# Shaping a nanobody against a DUF5615 domain-containing protein

One threonine on a helix of the target, a DUF5615 domain-containing protein, is the meeting point for two loops of the starting nanobody. A tyrosine from CDR2 hydrogen-bonds to it, and a leucine from CDR3 rests against it.

Target sequence: MELILDECIAESTRLVLKEAGFKIVNVEDILNSGIEDEKIFEYSANQKIPIITHDRGFGILYHFSKIKPPTIIILQVLSPHPEATNKLLIKFLTHFDLDKPQNYDKLIIISKTNIRIRSK

Starting nanobody: QVQLQESGGGLVQAGGSLRLSCAASEHTSSIVAMGWFRQAPGKEREFVAAILRIFGLIYYADSVKGRFTISRDNAKRTQYLQMSSLKPEDTAVYYCAAWRGLSGSYGPEKVDYWGQGTQVTVSS

Computed backbone of the complex, before any changes:
Amino acid sequence: MELILDECIAESTRLVLKEAGFKIVNVEDILNSGIEDEKIFEYSANQKIPIITHDRGFGILYHFSKIKPPTIIILQVLSPHPEATNKLLIKFLTHFDLDKPQNYDKLIIISKTNIRIRSK
Amino acid sequence: QVQLQESGGGLVQAGGSLRLSCAASEHTSSIVAMGWFRQAPGKEREFVAAILRIFGLIYYADSVKGRFTISRDNAKRTQYLQMSSLKPEDTAVYYCAAWRGLSGSYGPEKVDYWGQGTQVTVSS
């Protein structure tokens, strides 16, 4: 299962996702110049590769873009300590199958205390 | 190639205890989780328990919570299912299972490696 990670995602988060068996897609290998969120969004939607990010701007793209959105996981870290968020993310992914077609187009918001799932 | 070998099945009276073991081959570095399923006659395989390598997270089916305990010994590449307060409804073939990636569900279709199964029979 492939995932696109925002460049601001913590290294510890990248490591736990790799240890969980995910393959991390390097966006810079796909896009040749400074990478705009809209370009990443479009690539993700076309390839059906979920995005994991801290950037709430992807929530705006999810709701207002005219194309069918990809699944986007927004990590809302209230502090610089990703450890609790990493555990919550892994717990979520053990119960949410990103490979099921009905799960290709969800907006998922993960905070320290809860997980919210929205559809367009 | 991963080979899983179960042991510890048998006949036990209701209310009794039994400990299942599952040993994995030396090629386990890609395994992210190990666990157990069970299959009663005429029924589909159902999830029992799993233990993840990451964070040591443990999950149980509701029907076994508080009665069964999954654990692992990394040095021996072995996982254990301690079954207590056994009921006749626990009678099944118990299968060791391993995953190479997170499944997002506990259905048997996502399991990458299966053991041969060990019979557990709980008499009333």
């Amino acid at each position: 299962m492939e995932l696109i990670l925002d460049e601001c995602i913590a290294e510890s988060t990248r490591l736990v996702l790799k240890e969980a068996g995910f393959k991390i897609v390097n966006v810079e290998d796909i896009l040749n110049s400074g990478i705009e969120d809209e370009k990443i969004f479009e690539y993700s939607a076309n390839q059906k590769i979920p995005i994991i990010t801290h950037d709430r701007g992807f929530g705006i793209l999810y709701h207002f873009s005219k194309i069918k959105p990809p699944t986007i996981i927004i990590l809302q870290v209230l502090s610089p300590h990703p450890e609790a968020t990493n555990k919550l993310l892994i717990k979520f992914l053990t119960h949410f199958d990103l490979d099921k077609p009905q799960n290709y187009d969800k907006l998922i918001i993960i905070s320290k205390t809860n997980i919210r799932i929205r559809s367009k | 190639q991963v080979q899983l070998q179960e042991s510890g099945g048998g006949l036990v009276q209701a209310g009794g205890s039994l400990r299942l073991s599952c040993a994995a081959s030396e090629h386990t570095s890609s395994i992210v989780a190990m666990g157990w399923f069970r299959q009663a006659p005429g029924k589909e395989r159902e999830f029992v328990a799993a233990i993840l390598r990451i964070f040591g997270l443990i999950y149980y089916a509701d029907s076994v919570k508080g009665r069964f305990t999954i654990s692992r010994d990394n040095a021996k590449r072995t996982q254990y299912l301690q079954m207590s307060s056994l009921k006749p409804e626990d009678t099944a073939v118990y299968y060791c299972a391993a995953w190479r990636g997170l499944s997002g569900s506990y259905g048997p279709e996502k399991v990458d490696y299966w053991g041969q199964g060990t019979q557990v029979t709980v008499s009333s």

All structures and binding effects here come from computation, not experiment. Residues are numbered sequentially along each chain, without an antibody scheme.

The threonine is target T94. The site also offers nonpolar surface at A20, F22, I90 and L93, and a negative charge at D97. Every replacement is made in the binder, and each variant is compared with its parent, the best design so far.

## I54R, Y59N and G104Y

The replacements are I to R at position 54, Y to N at 59 and G to Y at 104. In the parent, I54 touches target E19 and A20, Y59 hydrogen-bonds to T94 and touches H95, and G104 skims residues 93 to 97.

Carrying these replacements, the nanobody is predicted to be a weaker binder, so the parent stays. No reliable placement on the target emerges, leaving no contacts to explain the loss.

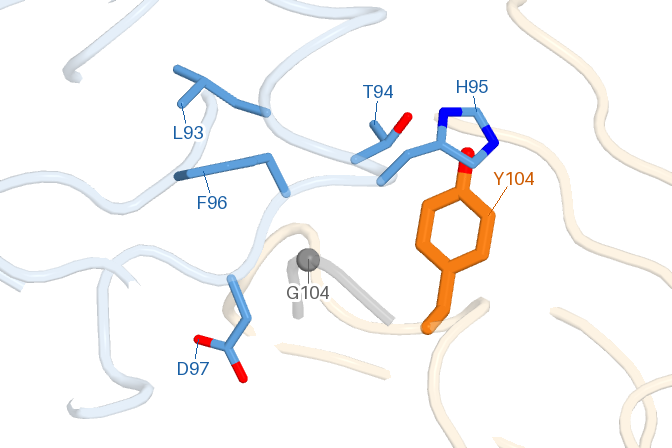
G104Y overlaid on the parent's pose near target L93 to D97, with the old side chain gray, the new one orange and target residues blue. In every panel, a dashed line is a polar contact in that particular model; only those that persist from model to model count as bonds in the text.

## V32F, L102Y and K110H

This variant has V to F at position 32, L to Y at 102 and K to H at 110. Binder V32 touches target A20, and K110 forms a salt bridge with D97. Binder L102 shares a backbone hydrogen bond with A20 and nestles among A20, F22, I90, L93 and T94.

Predicted affinity falls sharply, and the variant is dropped. Its binding position is uncertain; crowding by the aromatic rings and loss of charge are both plausible causes.

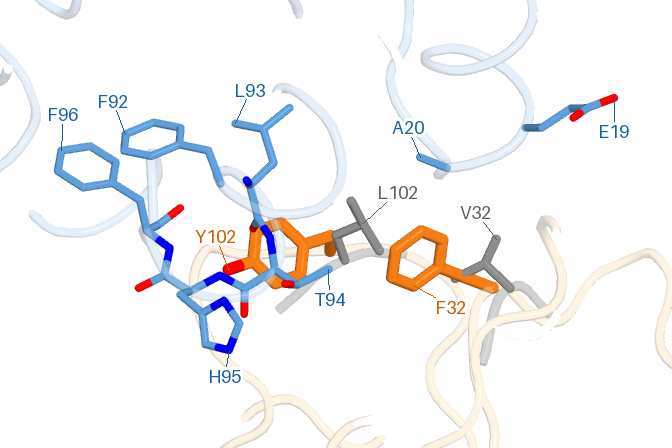
L102Y and V32F overlaid on the parent's pose, near target E19, A20 and F92 to F96.

## I54L and Y59H

Here I to L at position 54 accompanies Y to H at 59. The isoleucine lies against target E19 and A20, and the tyrosine against T94 and H95.

In the modelled complex, the variant binds about as favorably as the parent, which is retained. Binder L54 additionally reaches target V16 and I90, and binder L52 meets T94. H59 keeps the hydrogen bond to T94 but lacks the tyrosine's packing, so gains and losses may cancel.

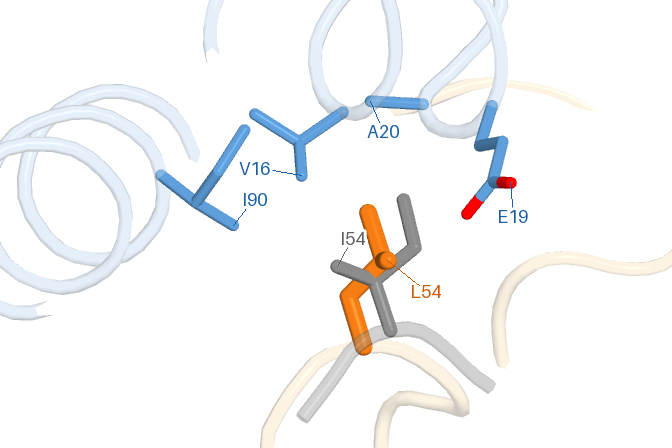
I54L with target V16, E19, A20 and I90.

## F55T, L102K and G104V

Consider F to T at position 55, L to K at 102 and G to V at 104. Binder F55 covers target N86, K87 and I90, L102 occupies the nonpolar patch beside A20, and G104 makes only glancing contact.

Computed affinity is far lower than the parent's, and nothing is kept. No dependable complex is available, but removing a ring and putting a charge into a nonpolar patch could each be costly.

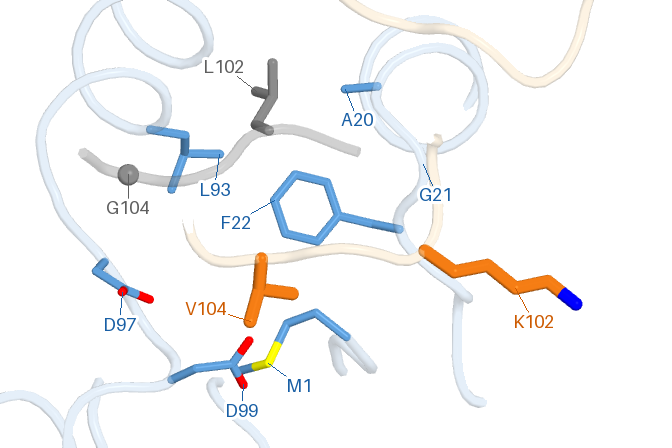
L102K and G104V overlaid on the parent's pose, near target A20, F22, L93 and D97.

## L102V

The sole replacement is L to V at position 102, where the leucine contacts target A20, F22, I90, L93 and T94.

Predicted binding goes up, and this variant becomes the parent. V102 gives up F22 and I90 but keeps its backbone bond to A20, while binder G104 gains a backbone hydrogen bond with target L93. The shorter, still nonpolar side chain probably lets CDR3 settle more closely against the helix.

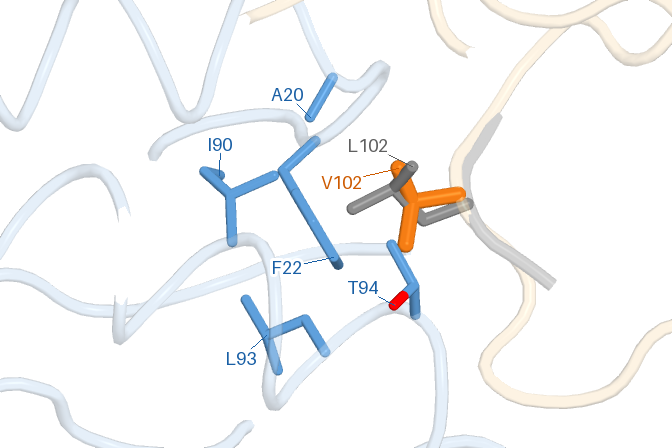
L102V among target A20, F22, I90, L93 and T94.

## Y59Q and Y106G

This variant pairs Y to Q at position 59 with Y to G at 106. Binder Y59 hydrogen-bonds to target T94 and leans on H95, whereas Y106 only grazes T94.

With both replacements, the nanobody is expected to be a much weaker binder, and the parent stands. No clear binding position is found. Lost aromatic surface or a floppier CDR3 could be responsible.

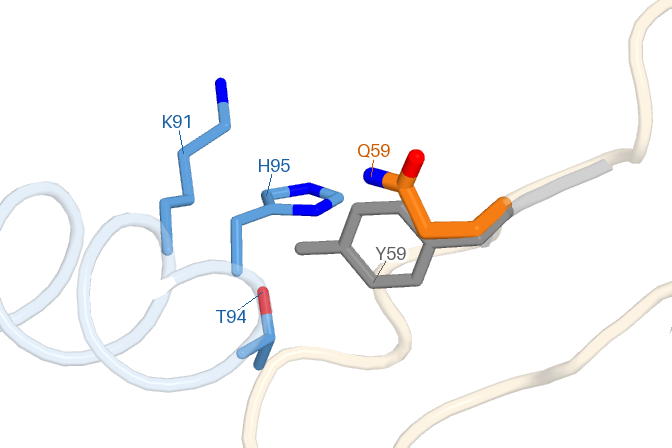
Y59Q overlaid on the parent's pose, beside target K91, T94 and H95.

## S103K, S105T and Y106N

CDR3 receives S to K at position 103, S to T at 105 and Y to N at 106. Between them, the old residues merely brush target L93, T94 and D97.

Modelled affinity falls, so the parent is unchanged. Binder K103 touches target D97 and forms a salt bridge with D99, N106 meets H95, and T105 hardly engages. However, the backbone bond from binder G104 to target L93 disappears, which may outweigh the new contacts.

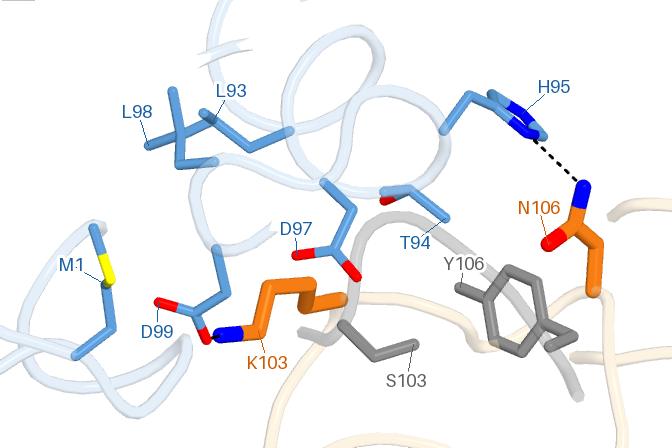
S103K and Y106N with target L93, H95, D97 and D99.

## I54V and L57W

CDR2 receives I to V at position 54 and L to W at 57. In the parent, these positions touch target E19 and K91, respectively.

In simulation, the variant binds far less favorably and is set aside. Tryptophan may be too bulky here, but without a trustworthy complex neither replacement can be singled out.

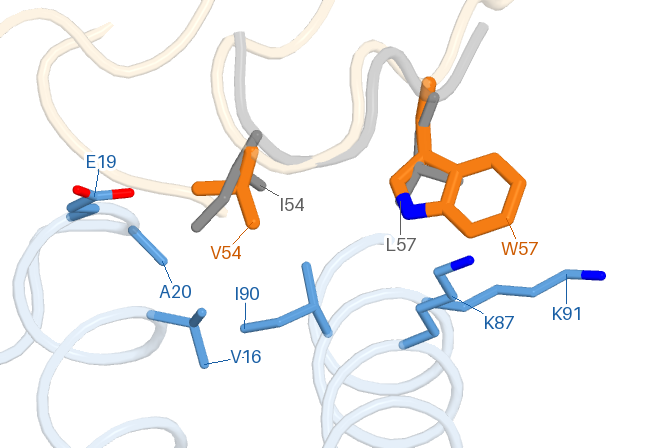
I54V and L57W with target E19, A20, K87, I90 and K91.

## K110N

The replacement is K to N at position 110, whose lysine forms a salt bridge with target D97.

Predicted affinity is much lower, so lysine stays. The variant has no well-defined position on the target. Asparagine is shorter and neutral, and since nothing else changes, a positive charge reaching this acidic loop appears important.

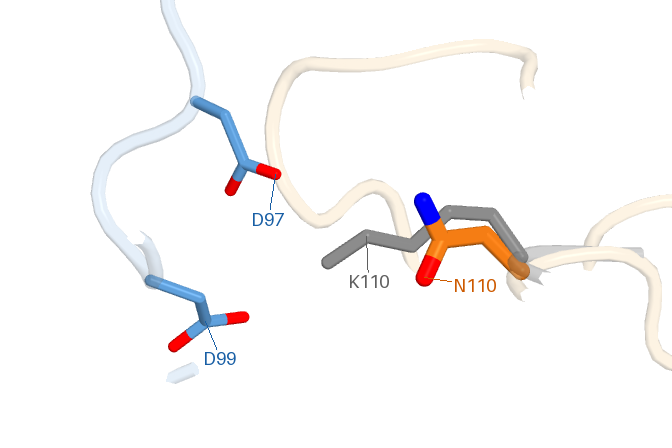
K110N overlaid on the parent's pose, beside target D97 and D99.

## V32Q, F55E and V102M

This variant combines V to Q at position 32, F to E at 55 and V to M at 102. Both valines touch target A20, V102 also meets L93 and T94, and F55 lies across N86, K87 and I90.

Computed binding drops steeply, and the parent remains. The complex is too uncertain to interpret, though two polar replacements and a longer chain at 102 could all disturb nonpolar packing.

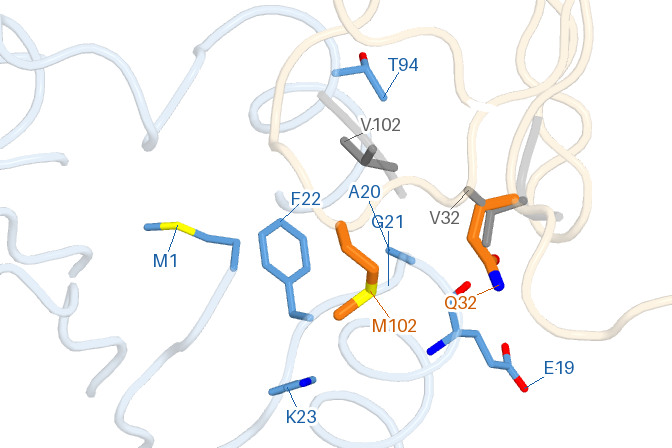
V102M and V32Q overlaid on the parent's pose, near target E19 to K23 and T94.

## Y59Q and S103F

Now Y to Q at position 59 comes with S to F at 103. The tyrosine engages target T94 and H95, while the serine scarcely reaches L93 and D97.

Carrying this pair, the nanobody is predicted to bind more weakly, and neither is kept. Binder Q59 hydrogen-bonds to target H95, F103 contacts F22 and T94, and L57 gains I90. Binder V102 loses its backbone bond to A20 and its contacts with L93 and T94, suggesting that the new ring displaces its neighbor.

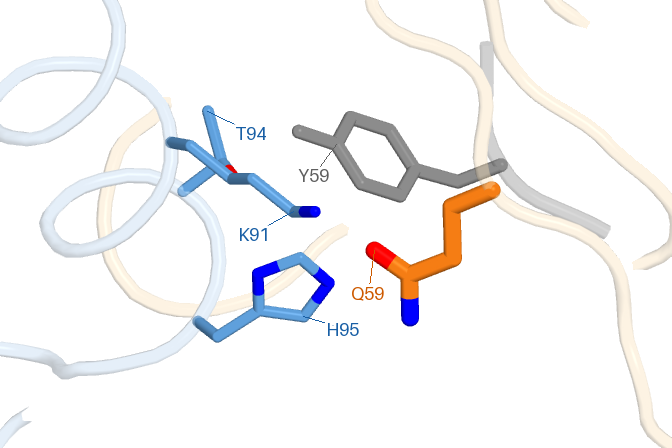
Y59Q with target K91, T94 and H95.

## V102N

Take V to N at position 102 alone. The valine bonds to the backbone of target A20 and rests against A20, L93 and T94.

Expected affinity falls a long way, so valine stays. No convincing complex emerges. Asparagine is similar in size to valine and leucine, which both fit here, so its polarity is the likely problem.

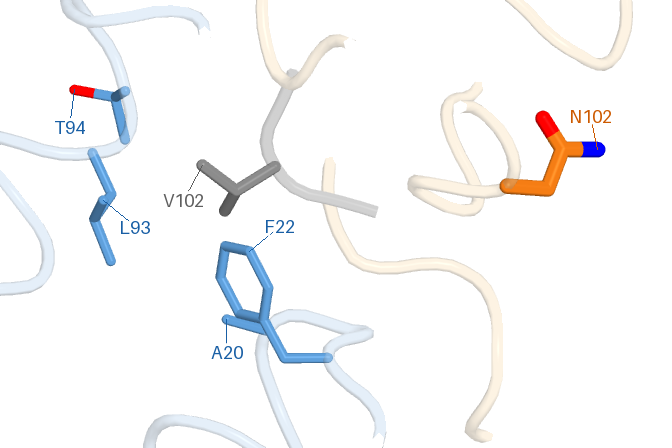
V102N overlaid on the parent's pose, among target A20, F22, L93 and T94.

## G104R

The replacement is G to R at position 104, where glycine shares a backbone hydrogen bond with target L93.

The simulated variant binds much less favorably and is discarded. R104 loses that bond and only skims target L93 and T94. The close backbone approach probably depends on glycine's small size or conformational freedom.

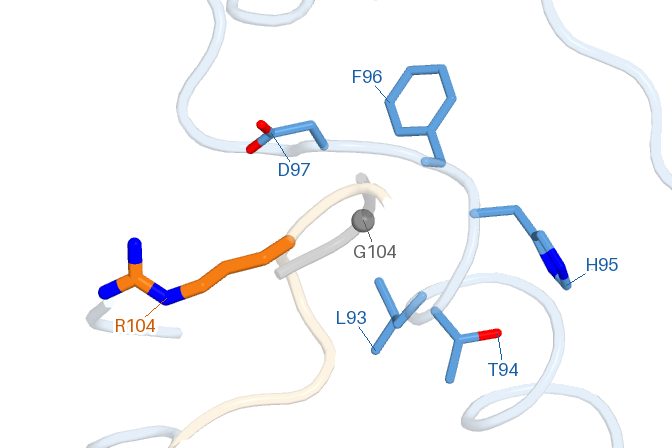
G104R beside target L93 to D97.

## G101I and S103T

This variant has G to I at position 101 and S to T at 103. The glycine lightly touches target A20 and G21, and the serine L93 and D97.

Computed affinity is higher, making this the new parent. Binder I101 lies against target M1, G21 and F22, while T103 makes little contact. Binder S105 gains a hydrogen bond to D97 and K110 a salt bridge with D99, although I54 leaves E19. The added nonpolar packing is a plausible cause, but the replacements are not tested separately.

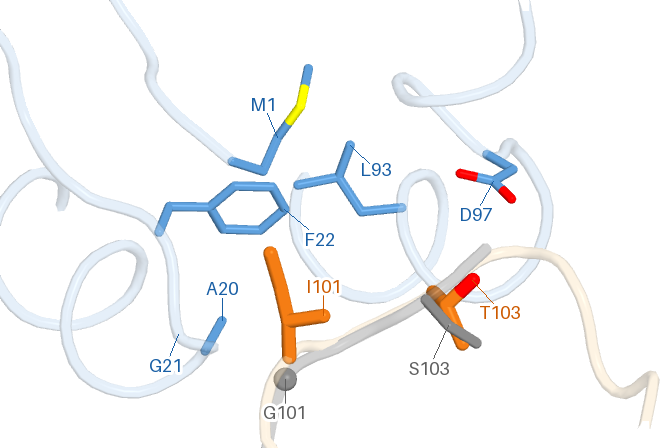
G101I and S103T with target M1, G21, F22, L93 and D97.

## F55Y, S105T and Y106N

The replacements are F to Y at position 55, S to T at 105 and Y to N at 106. Binder F55 covers target N86, K87 and I90, S105 hydrogen-bonds to D97 and K100, and Y106 bonds to the backbone of T94.

Predicted binding goes up, and all three pass into the parent. Binder Y55 touches target V16, E83, N86 and K87 and hydrogen-bonds to N86. T105 and N106 both make backbone bonds with target T94, and N106 meets H95. Elsewhere, binder I54 regains E19 and A20, L57 trades K91 for K87, and Y59 loses its T94 bond and H95 contact.

The same replacements at 105 and 106 fared worse alongside K103 in an earlier parent, so their value may depend on context.

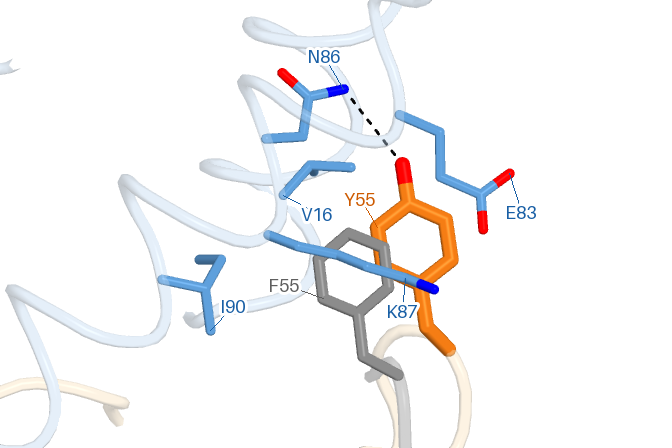
F55Y with target V16, E83, N86, K87 and I90.

## L57Q and R100T

Here L to Q at position 57 joins R to T at 100. Binder L57 rests on target K87 and I90, while R100 grazes A20 and G21.

With these replacements, the nanobody is modelled as a weaker binder, and the parent holds. Q57 keeps target K87 but loses I90, and T100 stays peripheral. The lost nonpolar contact may explain the decline.

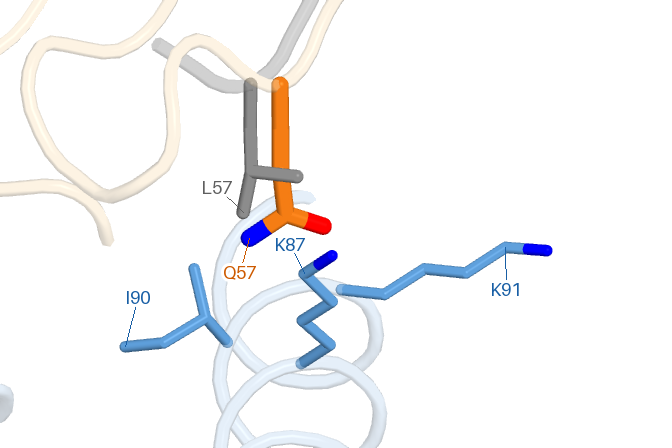
L57Q with target K87, I90 and K91.

## S29A, Y59F and G107S

This variant carries S to A at position 29, Y to F at 59 and G to S at 107. Only Y59 has steady contacts, with target K91 and T94.

Predicted affinity stays about where it was, and the parent is kept. F59 preserves both contacts, suggesting that the hydroxyl is dispensable here, while A29 and S107 make no steady contact. Binder G104, T105 and K110 gain polar interactions with target F96, T94 and D97, respectively, and N106 loses its backbone bond to T94.

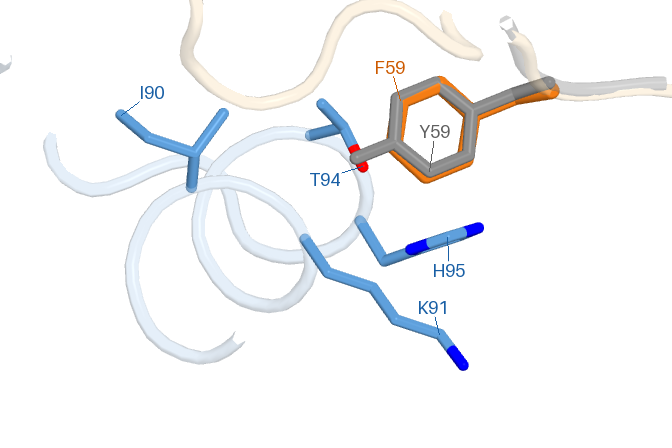
Y59F with target I90, K91, T94 and H95.

## What this target wants from a binder

The best design carries Y55, I101, V102, T103, T105 and N106, and is predicted to bind far better than the starting nanobody.

Final sequence: QVQLQESGGGLVQAGGSLRLSCAASEHTSSIVAMGWFRQAPGKEREFVAAILRIYGLIYYADSVKGRFTISRDNAKRTQYLQMSSLKPEDTAVYYCAAWRIVTGTNGPEKVDYWGQGTQVTVSS

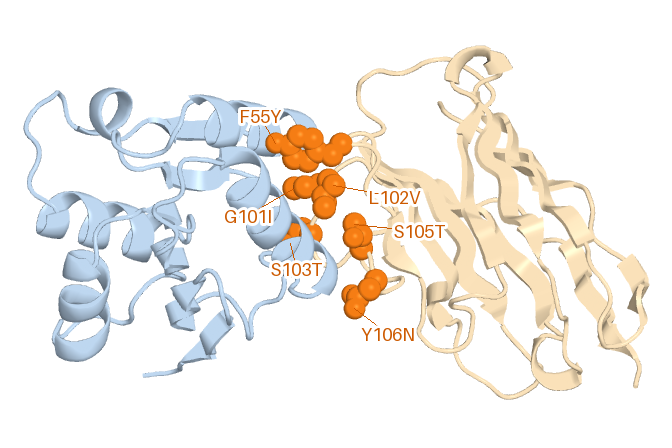
The final complex, with the target pale blue, the binder pale orange and side chains that differ from the start as orange spheres.

The predictions favor a CDR3 that lies close along the target's backbone. Binder V102 hydrogen-bonds to target A20, T103 to F96 and L98, G104 to L93, and both T105 and N106 to T94. Single replacements give the firmest guidance: a compact nonpolar residue at binder position 102, glycine at 104, and lysine at 110 facing target D97 and D99.

Combined replacements more tentatively favor isoleucine at binder position 101, aliphatic residues at 32, 54 and 57, and aromatic rings at 55 and 59. The predictions argue against asparagine at 102 or 110 and arginine at 104, and suggest caution with large side chains at 102 and 103 or anything else that pushes CDR3 away from its backbone partners.